Nanobody design against a DinB family protein

Target, a DinB family protein from Actinomycetota (possibly one domain of it): MDRPRFVPMPLVGYPERIAAALWSLEDTRTRTLEGLDEVDPTWLDVVVPGSTNTIAGLLYHVAAIELDWLYSEILESDDYPSDIVALFPDDVRDDQGQLVRAAGEPVENHLGRLAVVRTHFLSRMREIDAGDFTRERSLESYDVTPEWVIHHLSQHEAEHRGQIGEIATRLGSS

Starting nanobody, numbered sequentially along the chain: QVQLQESGGGLVQPGGSLRLSCAASGTTFRPKKTGWYRQAPGKERELVASIRGLFRIFYAESVEGRFTISRDNVKNTLYLQMNSLKPEDTAMYYCRDSSSDSWGQGTQVTVSS

Predicted complex (target, then binder):
Amino acid sequence: MDRPRFVPMPLVGYPERIAAALWSLEDTRTRTLEGLDEVDPTWLDVVVPGSTNTIAGLLYHVAAIELDWLYSEILESDDYPSDIVALFPDDVRDDQGQLVRAAGEPVENHLGRLAVVRTHFLSRMREIDAGDFTRERSLESYDVTPEWVIHHLSQHEAEHRGQIGEIATRLGSS
Amino acid sequence: QVQLQESGGGLVQPGGSLRLSCAASGTTFRPKKTGWYRQAPGKERELVASIRGLFRIFYAESVEGRFTISRDNVKNTLYLQMNSLKPEDTAMYYCRDSSSDSWGQGTQVTVSS
């Protein structure tokens, strides 16, 4: 039997440092999608005791946060594509500060939102050269680089994948 | 041609509440950076609260916990719910769309005993 290889696979067509960072982002998404193979579609909108989040709401949040970080911090632009914004009928949080649940949508809509945003993200990252990748953007409350943003997005998705996994475990064990 | 129209200001006693509205035409508030600013007599205009993108909300320290910014995508309207009002909140309040650098005419909020 061949031994498993734990080796980064940088994306083709990007500067070296960007390609490596994007591999980490893509590897995180692969693990999210593998985890969803074990999720019954009827669980997406279920609220488990002690939680206000649903699997559907967490998937919506992951996609929305990725879109926001791409535009404000990487592209330094508020000119979001209207066809992509249309996939997000709600802001991420309601007027009580809670994550919206994105209830009543089939799994295909949730997966489609993730895929459309990621495809767009990867396409726009081709416009970023190595110097710009490490150039700080000065925002209202902090300075940030695109390199840090990609690291943050990988951590953010992995954290929410953990929450999705916990919900799925609780629903599958009943 | 972006146009912003504030409403909902008025005279209120300390501890009271007001809700400001800003209706927009010629632009869409979401996902653009939009917010509320205020200017007291003799002071510079200051940011009170803003929304940007799909998740970013900012509050000035002086209003955090008392004011809530929100928006209605269907009505294309930005709101500021102001609770526990204090005399130092007395100011002209302005709605702004940062993308077009457009401002409304303002609505006066006066908090006095």

All structures and effects described here are computed, and none has been measured.

1. What does K33->N in the binder's CDR1 do? Prediction: it is expected to enhance affinity, and is kept. K33 forms a salt bridge with target E140, whereas N33 only grazes target S72. Binder Y37 now hydrogen-bonds to E140 and binder R56 pairs with target D68, so the benefit may come from the surrounding interface resettling.

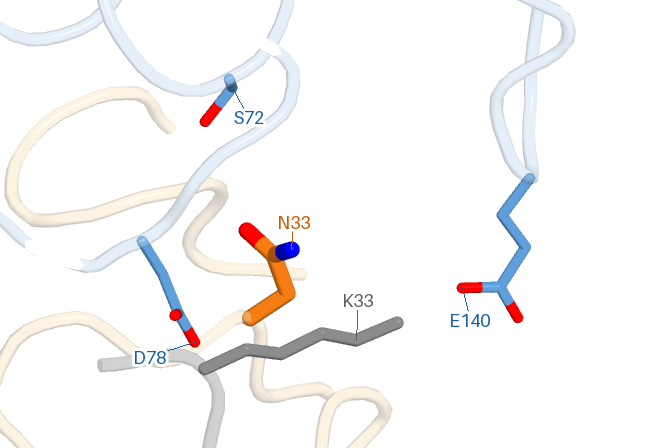
K33->N near target S72, D78 and E140, with the old side chain gray, the new one orange and target residues blue. In every panel, a dashed line is a polar contact in that particular model; the text follows the consensus of the predictions, so the two can differ.

2. How do R52->E and L54->I in CDR2 fare with R96->K in CDR3? Prediction: they are expected to reduce affinity, and are dropped. E52 sits near the like-charged target E73, and K96 loses arginine's salt bridge to target E140. I54 rests on target F88 instead of Y80 and V85. Poorer charge matching is plausible, but no replacement is tested alone.

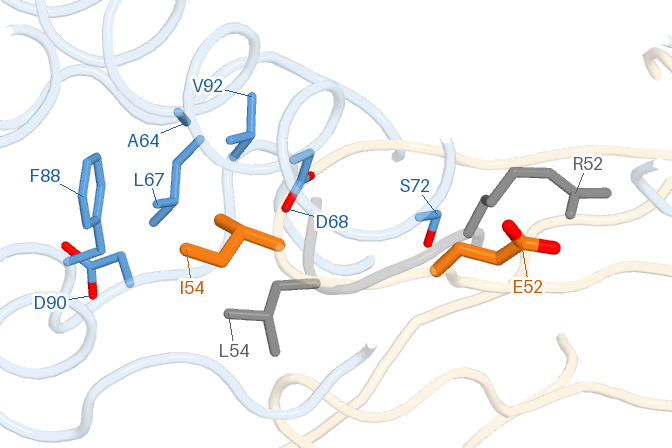
L54->I and R52->E with target D68, S72 and F88.

3. What follows from R30->K and P31->E in CDR1, plus R52->S? Prediction: a large reduction in affinity is expected. In the running best, P31 lies against target Y80, and both arginines make only glancing contact. The variant cannot be placed reliably, though a more negative binder may suit this acidic surface poorly.

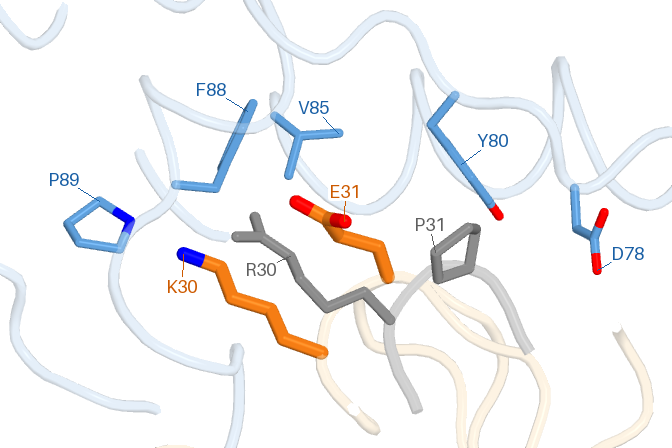
R30->K and P31->E with target D78, Y80 and V85.

4. What if CDR2 takes G53->Q? Prediction: this is expected to reduce affinity sharply. G53 skims target D68, S72 and Y80, and no dependable binding mode emerges with glutamine. There may be little room for a side chain.

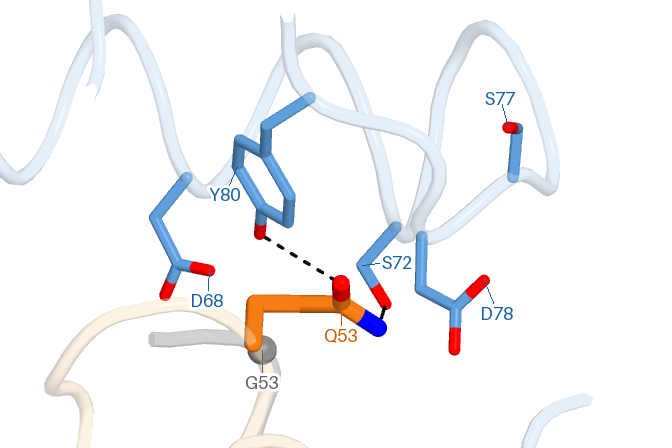
G53->Q with target D68, S72 and Y80.

5. What comes of R52->T and I57->F in CDR2, with S99->G in CDR3? Prediction: reduced affinity is expected. T52 gains a backbone hydrogen bond to target S72, but I57's packing against target R93 and S99's hydrogen bond to target D78 disappear. Binder R71 also loses its salt bridge to target D91. Together, these losses may outweigh the gains.

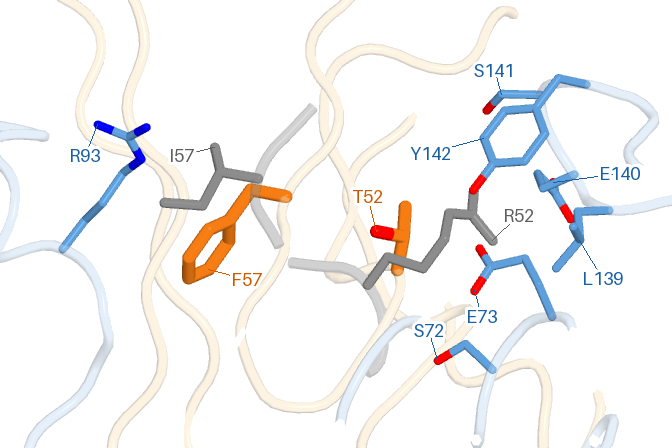
R52->T and I57->F with target S72, R93 and Y142.

6. How does G53->P fare? Prediction: it is expected to reduce affinity greatly. Glycine's light contacts with target D68, S72 and Y80 give way to an uncertain placement. Proline adds bulk and restricts the backbone, either of which could disturb CDR2.

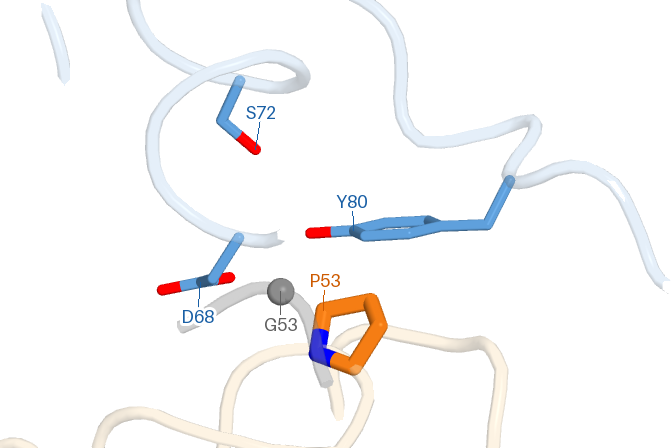
G53->P with target D68, S72 and Y80.

7. What does F29->K in CDR1 do? Prediction: enhanced affinity is expected, and K29 joins N33 in the running best. Neither side chain holds a steady contact with the target, so contacts do not explain the gain. Long-range attraction to the acidic surface is one possibility.

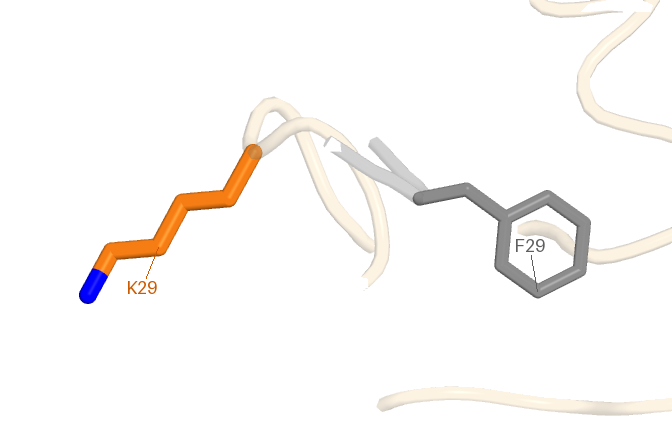
F29->K, with the old binder overlaid on the new pose.

8. What happens with R30->S? Prediction: the replacement is expected to reduce affinity. R30 hydrogen-bonds to the backbone of target F88 and D90 and forms a salt bridge with D91. Serine keeps none of these links, presumably because it lacks the reach and charge.

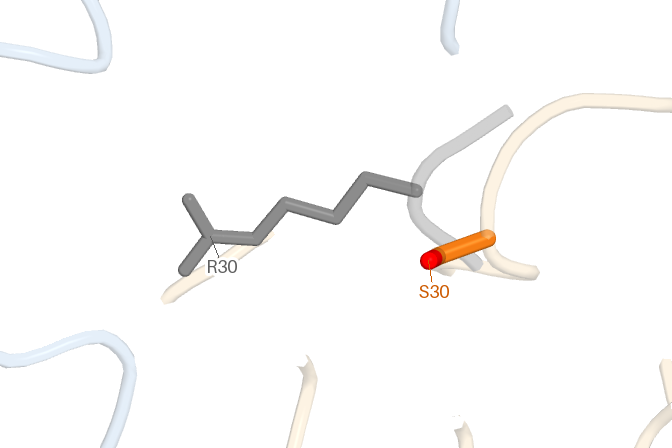
R30->S, with the old binder overlaid on the new pose.

9. What is the effect of F55->Y in CDR2? Prediction: affinity is expected to be greatly reduced. F55 nestles against target A64, D68, F88, D91 and V92, while Y55 packs against A64, I65 and V92. Binder R30 also loses its salt bridge to target D91. Accommodating the hydroxyl may shift the neighboring loop.

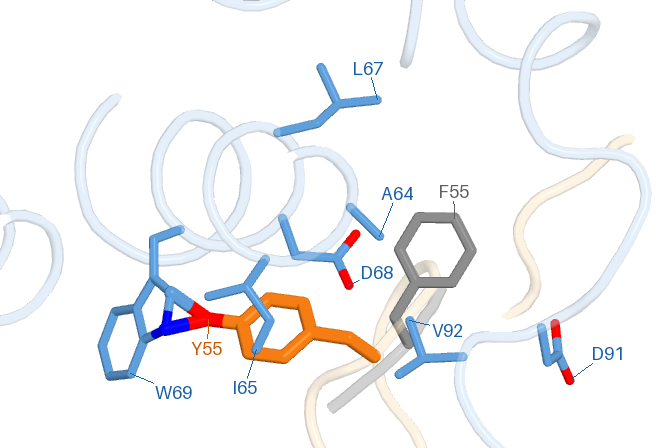
F55->Y with target A64, I65, D68 and V92.

10. How about F55->L? Prediction: it is expected to reduce affinity substantially. Leucine keeps target A64 and V92 and adds H61 and I65, but gives up the ring's packing against D68, F88 and D91. The salt bridge from binder R30 to target D91 again disappears. Hydrophobicity alone seems insufficient here.

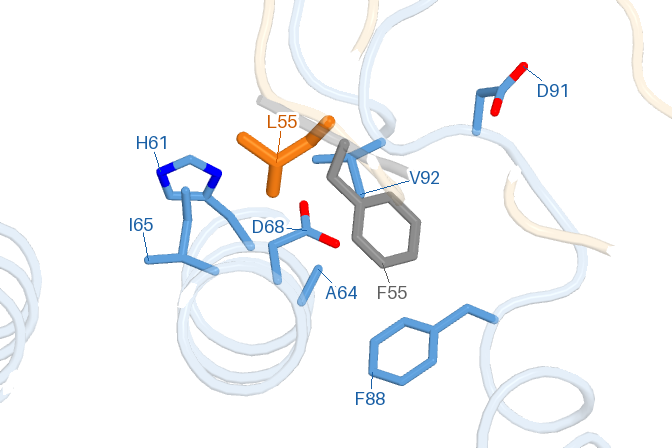
F55->L with target H61, A64, I65 and V92.

11. What does R30->V bring? Prediction: a reduction in affinity is expected. Short, nonpolar valine loses arginine's bonds to target F88, D90 and D91, and binder R71 also parts from D91. A new salt bridge between binder K29 and target D79 apparently cannot compensate.

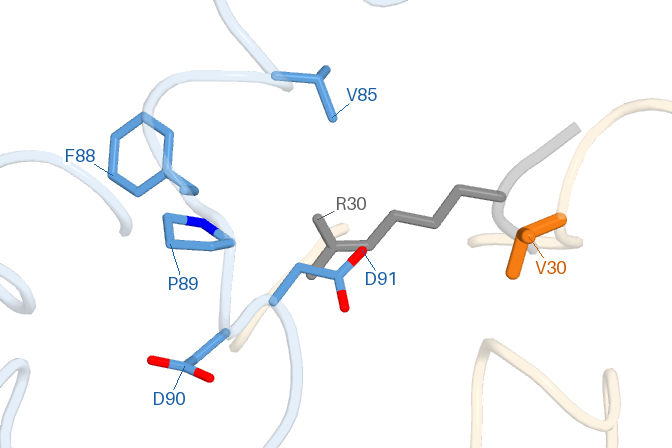
R30->V with target F88, D90 and D91.

12. What if the binder carries F55->R? Prediction: this is expected to reduce affinity steeply. No trustworthy complex emerges, so the new contacts are unknown. A long, charged side chain may fit poorly where phenylalanine meets target A64, F88 and V92.

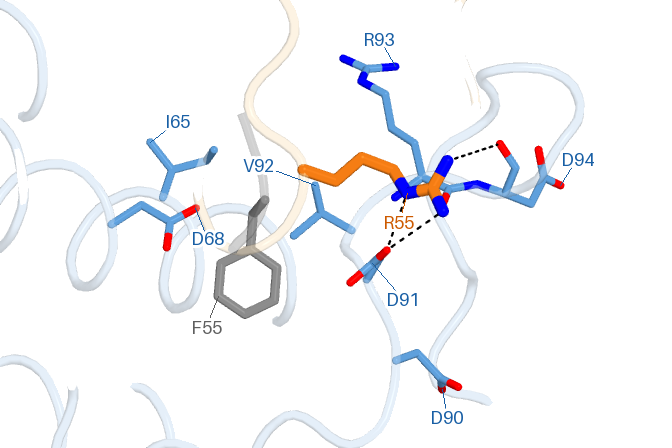
F55->R with target D68, D91 and V92.

13. How does K32->T in CDR1 combine with G53->T and L54->Y? Prediction: greatly reduced affinity is expected. In the running best, K32 leans on target D78 and Y80, and L54 on target Y80 and V85. The variant's placement is unresolved. Losing G53 could suffice, as in rounds 4 and 6, but the effects cannot be separated.

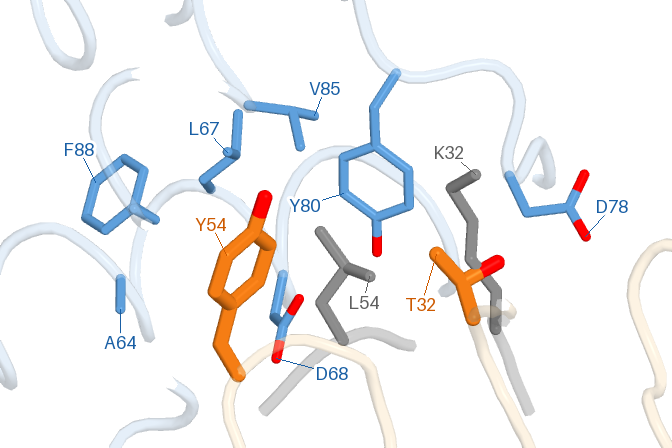
L54->Y and K32->T with target D78, Y80 and V85.

14. What does F58->W in CDR2 do? Prediction: affinity is expected to stay about the same, and the running best keeps F58. Neither ring engages the target steadily, which probably explains the tolerance.

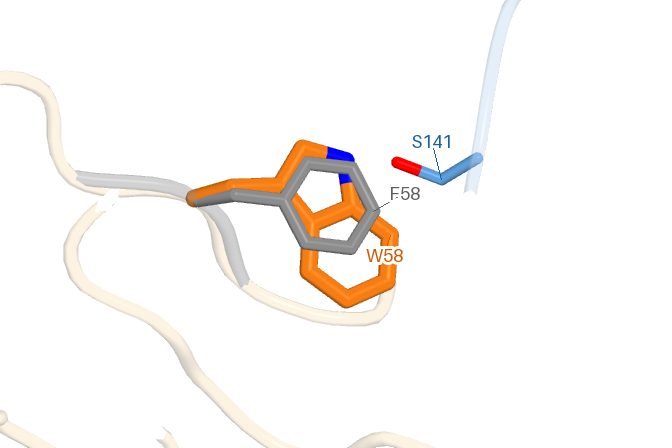
F58->W with target S141.

15. What results from R52->Y? Prediction: it is expected to reduce affinity. R52 packs against and hydrogen-bonds to target Y142. Tyrosine packs against target S141 and Y142 and moves the hydrogen bond to S141. With contacts so similar, the cost may lie in losing positive charge near an acidic surface.

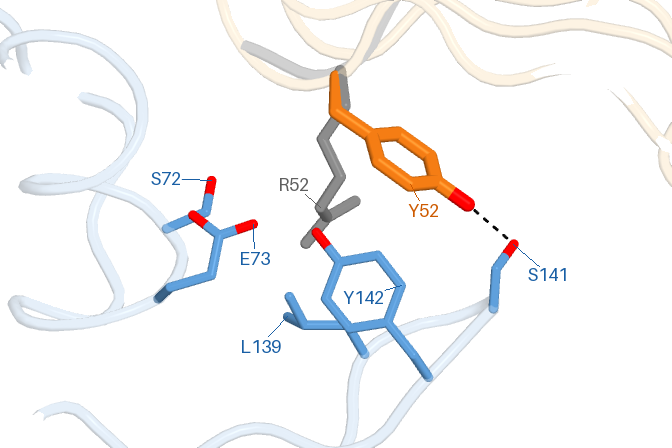
R52->Y with target E73, S141 and Y142.

16. What happens when K32->M accompanies F55->T and R56->G in CDR2? Prediction: the set is expected to enhance affinity, and all three enter the running best. Nonpolar M32 lies against target Y80 and V85, whereas lysine meets D78 and Y80. T55 packs against target A64, I65, D68 and V92, keeps the backbone hydrogen bond to D68, and adds another through its hydroxyl. G56 gives up arginine's salt bridges to target D68 and E73, while binder K29 gains bonds to target D79 and Y80. The new contacts may outweigh the lost ones, but no single replacement can be credited.

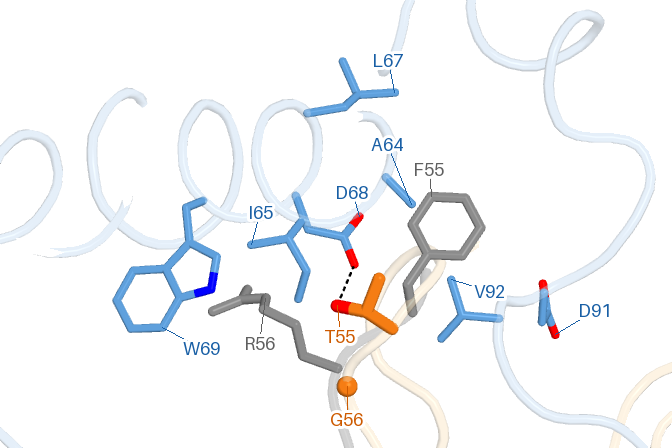
F55->T and R56->G with target A64, I65, D68 and V92.

17. How does L54->N fare? Prediction: it is expected to reduce affinity markedly. L54 packs against target A64 and F88, and its backbone hydrogen-bonds to target D68 and V92. With asparagine, the binder finds no reliable position, suggesting that a polar amide cannot replace leucine's nonpolar packing.

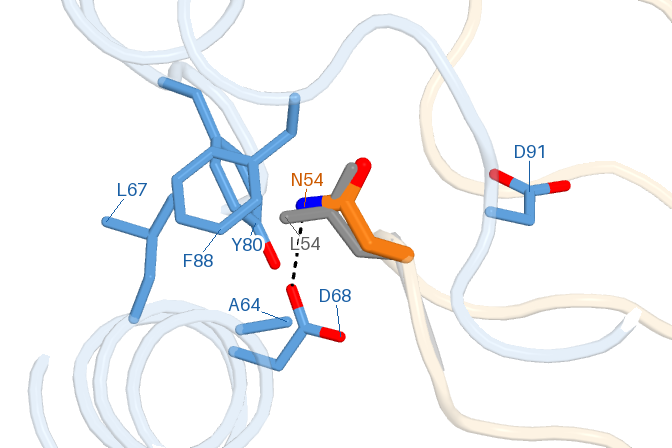
L54->N with target A64, D68 and F88.

18. What do R30->H, G53->D and G56->E do together? Prediction: a large reduction in affinity is expected. H30 still touches target V85 but loses arginine's hydrogen bonds and its salt bridge to target D91. D53 hydrogen-bonds to target S72 and Y80, yet sits beside the like-charged D68, and E56 finds no steady partner. Lost bonds and repulsion may both contribute.

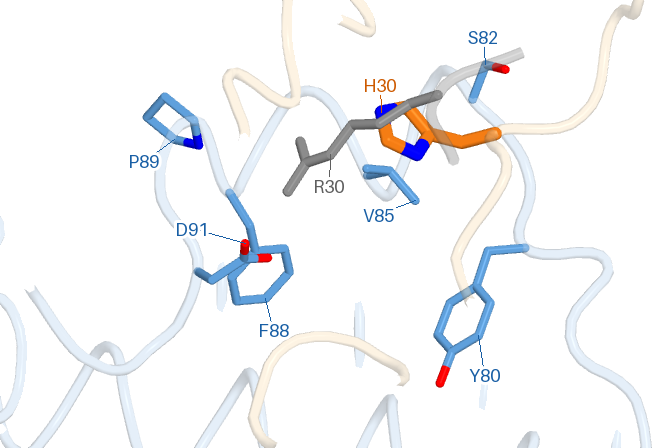
R30->H with target V85, F88 and D91.

The overall best design comes from round 16 and carries F29->K, K32->M, K33->N, F55->T and R56->G. It is expected to have far higher affinity than the starting nanobody, and its interface is modelled with moderate confidence.

Final sequence: QVQLQESGGGLVQPGGSLRLSCAASGTTKRPMNTGWYRQAPGKERELVASIRGLTGIFYAESVEGRFTISRDNVKNTLYLQMNSLKPEDTAMYYCRDSSSDSWGQGTQVTVSS

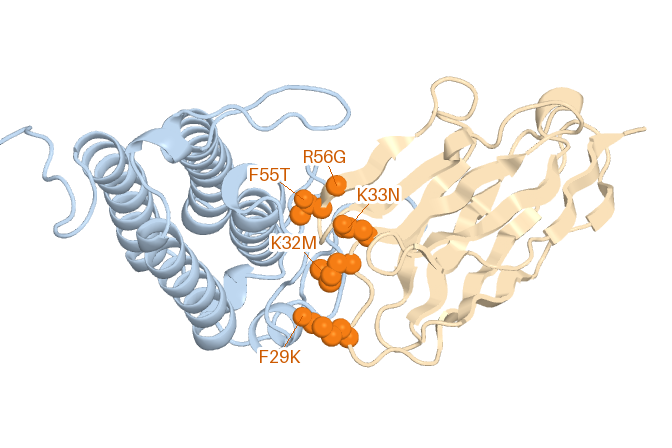
The final complex, with the target pale blue, the binder pale orange and the changed side chains as orange spheres.

The predictions favor a binder whose CDR2 fits closely against the target helix around D68, with glycine at 53, leucine at 54, and backbone hydrogen bonds from 54 and 55. Threonine suits position 55 in the company of M32 and G56, whereas tyrosine, leucine and arginine are each strongly disfavored as lone replacements for phenylalanine.

In CDR1, they favor arginine at 30 to reach target D91 and the nearby backbone, lysine at 29 near target D79, and asparagine at 33 near target D78, with M32 covering target Y80 and V85. Binder R52 and framework R71 add salt bridges to target E140 and D91, respectively. Positive charge appears to help only in particular places, since the best design sheds it at 32, 33 and 56. The predictions argue against replacing G53, shortening R30, making position 54 polar, or placing acidic residues beside the target's carboxylates.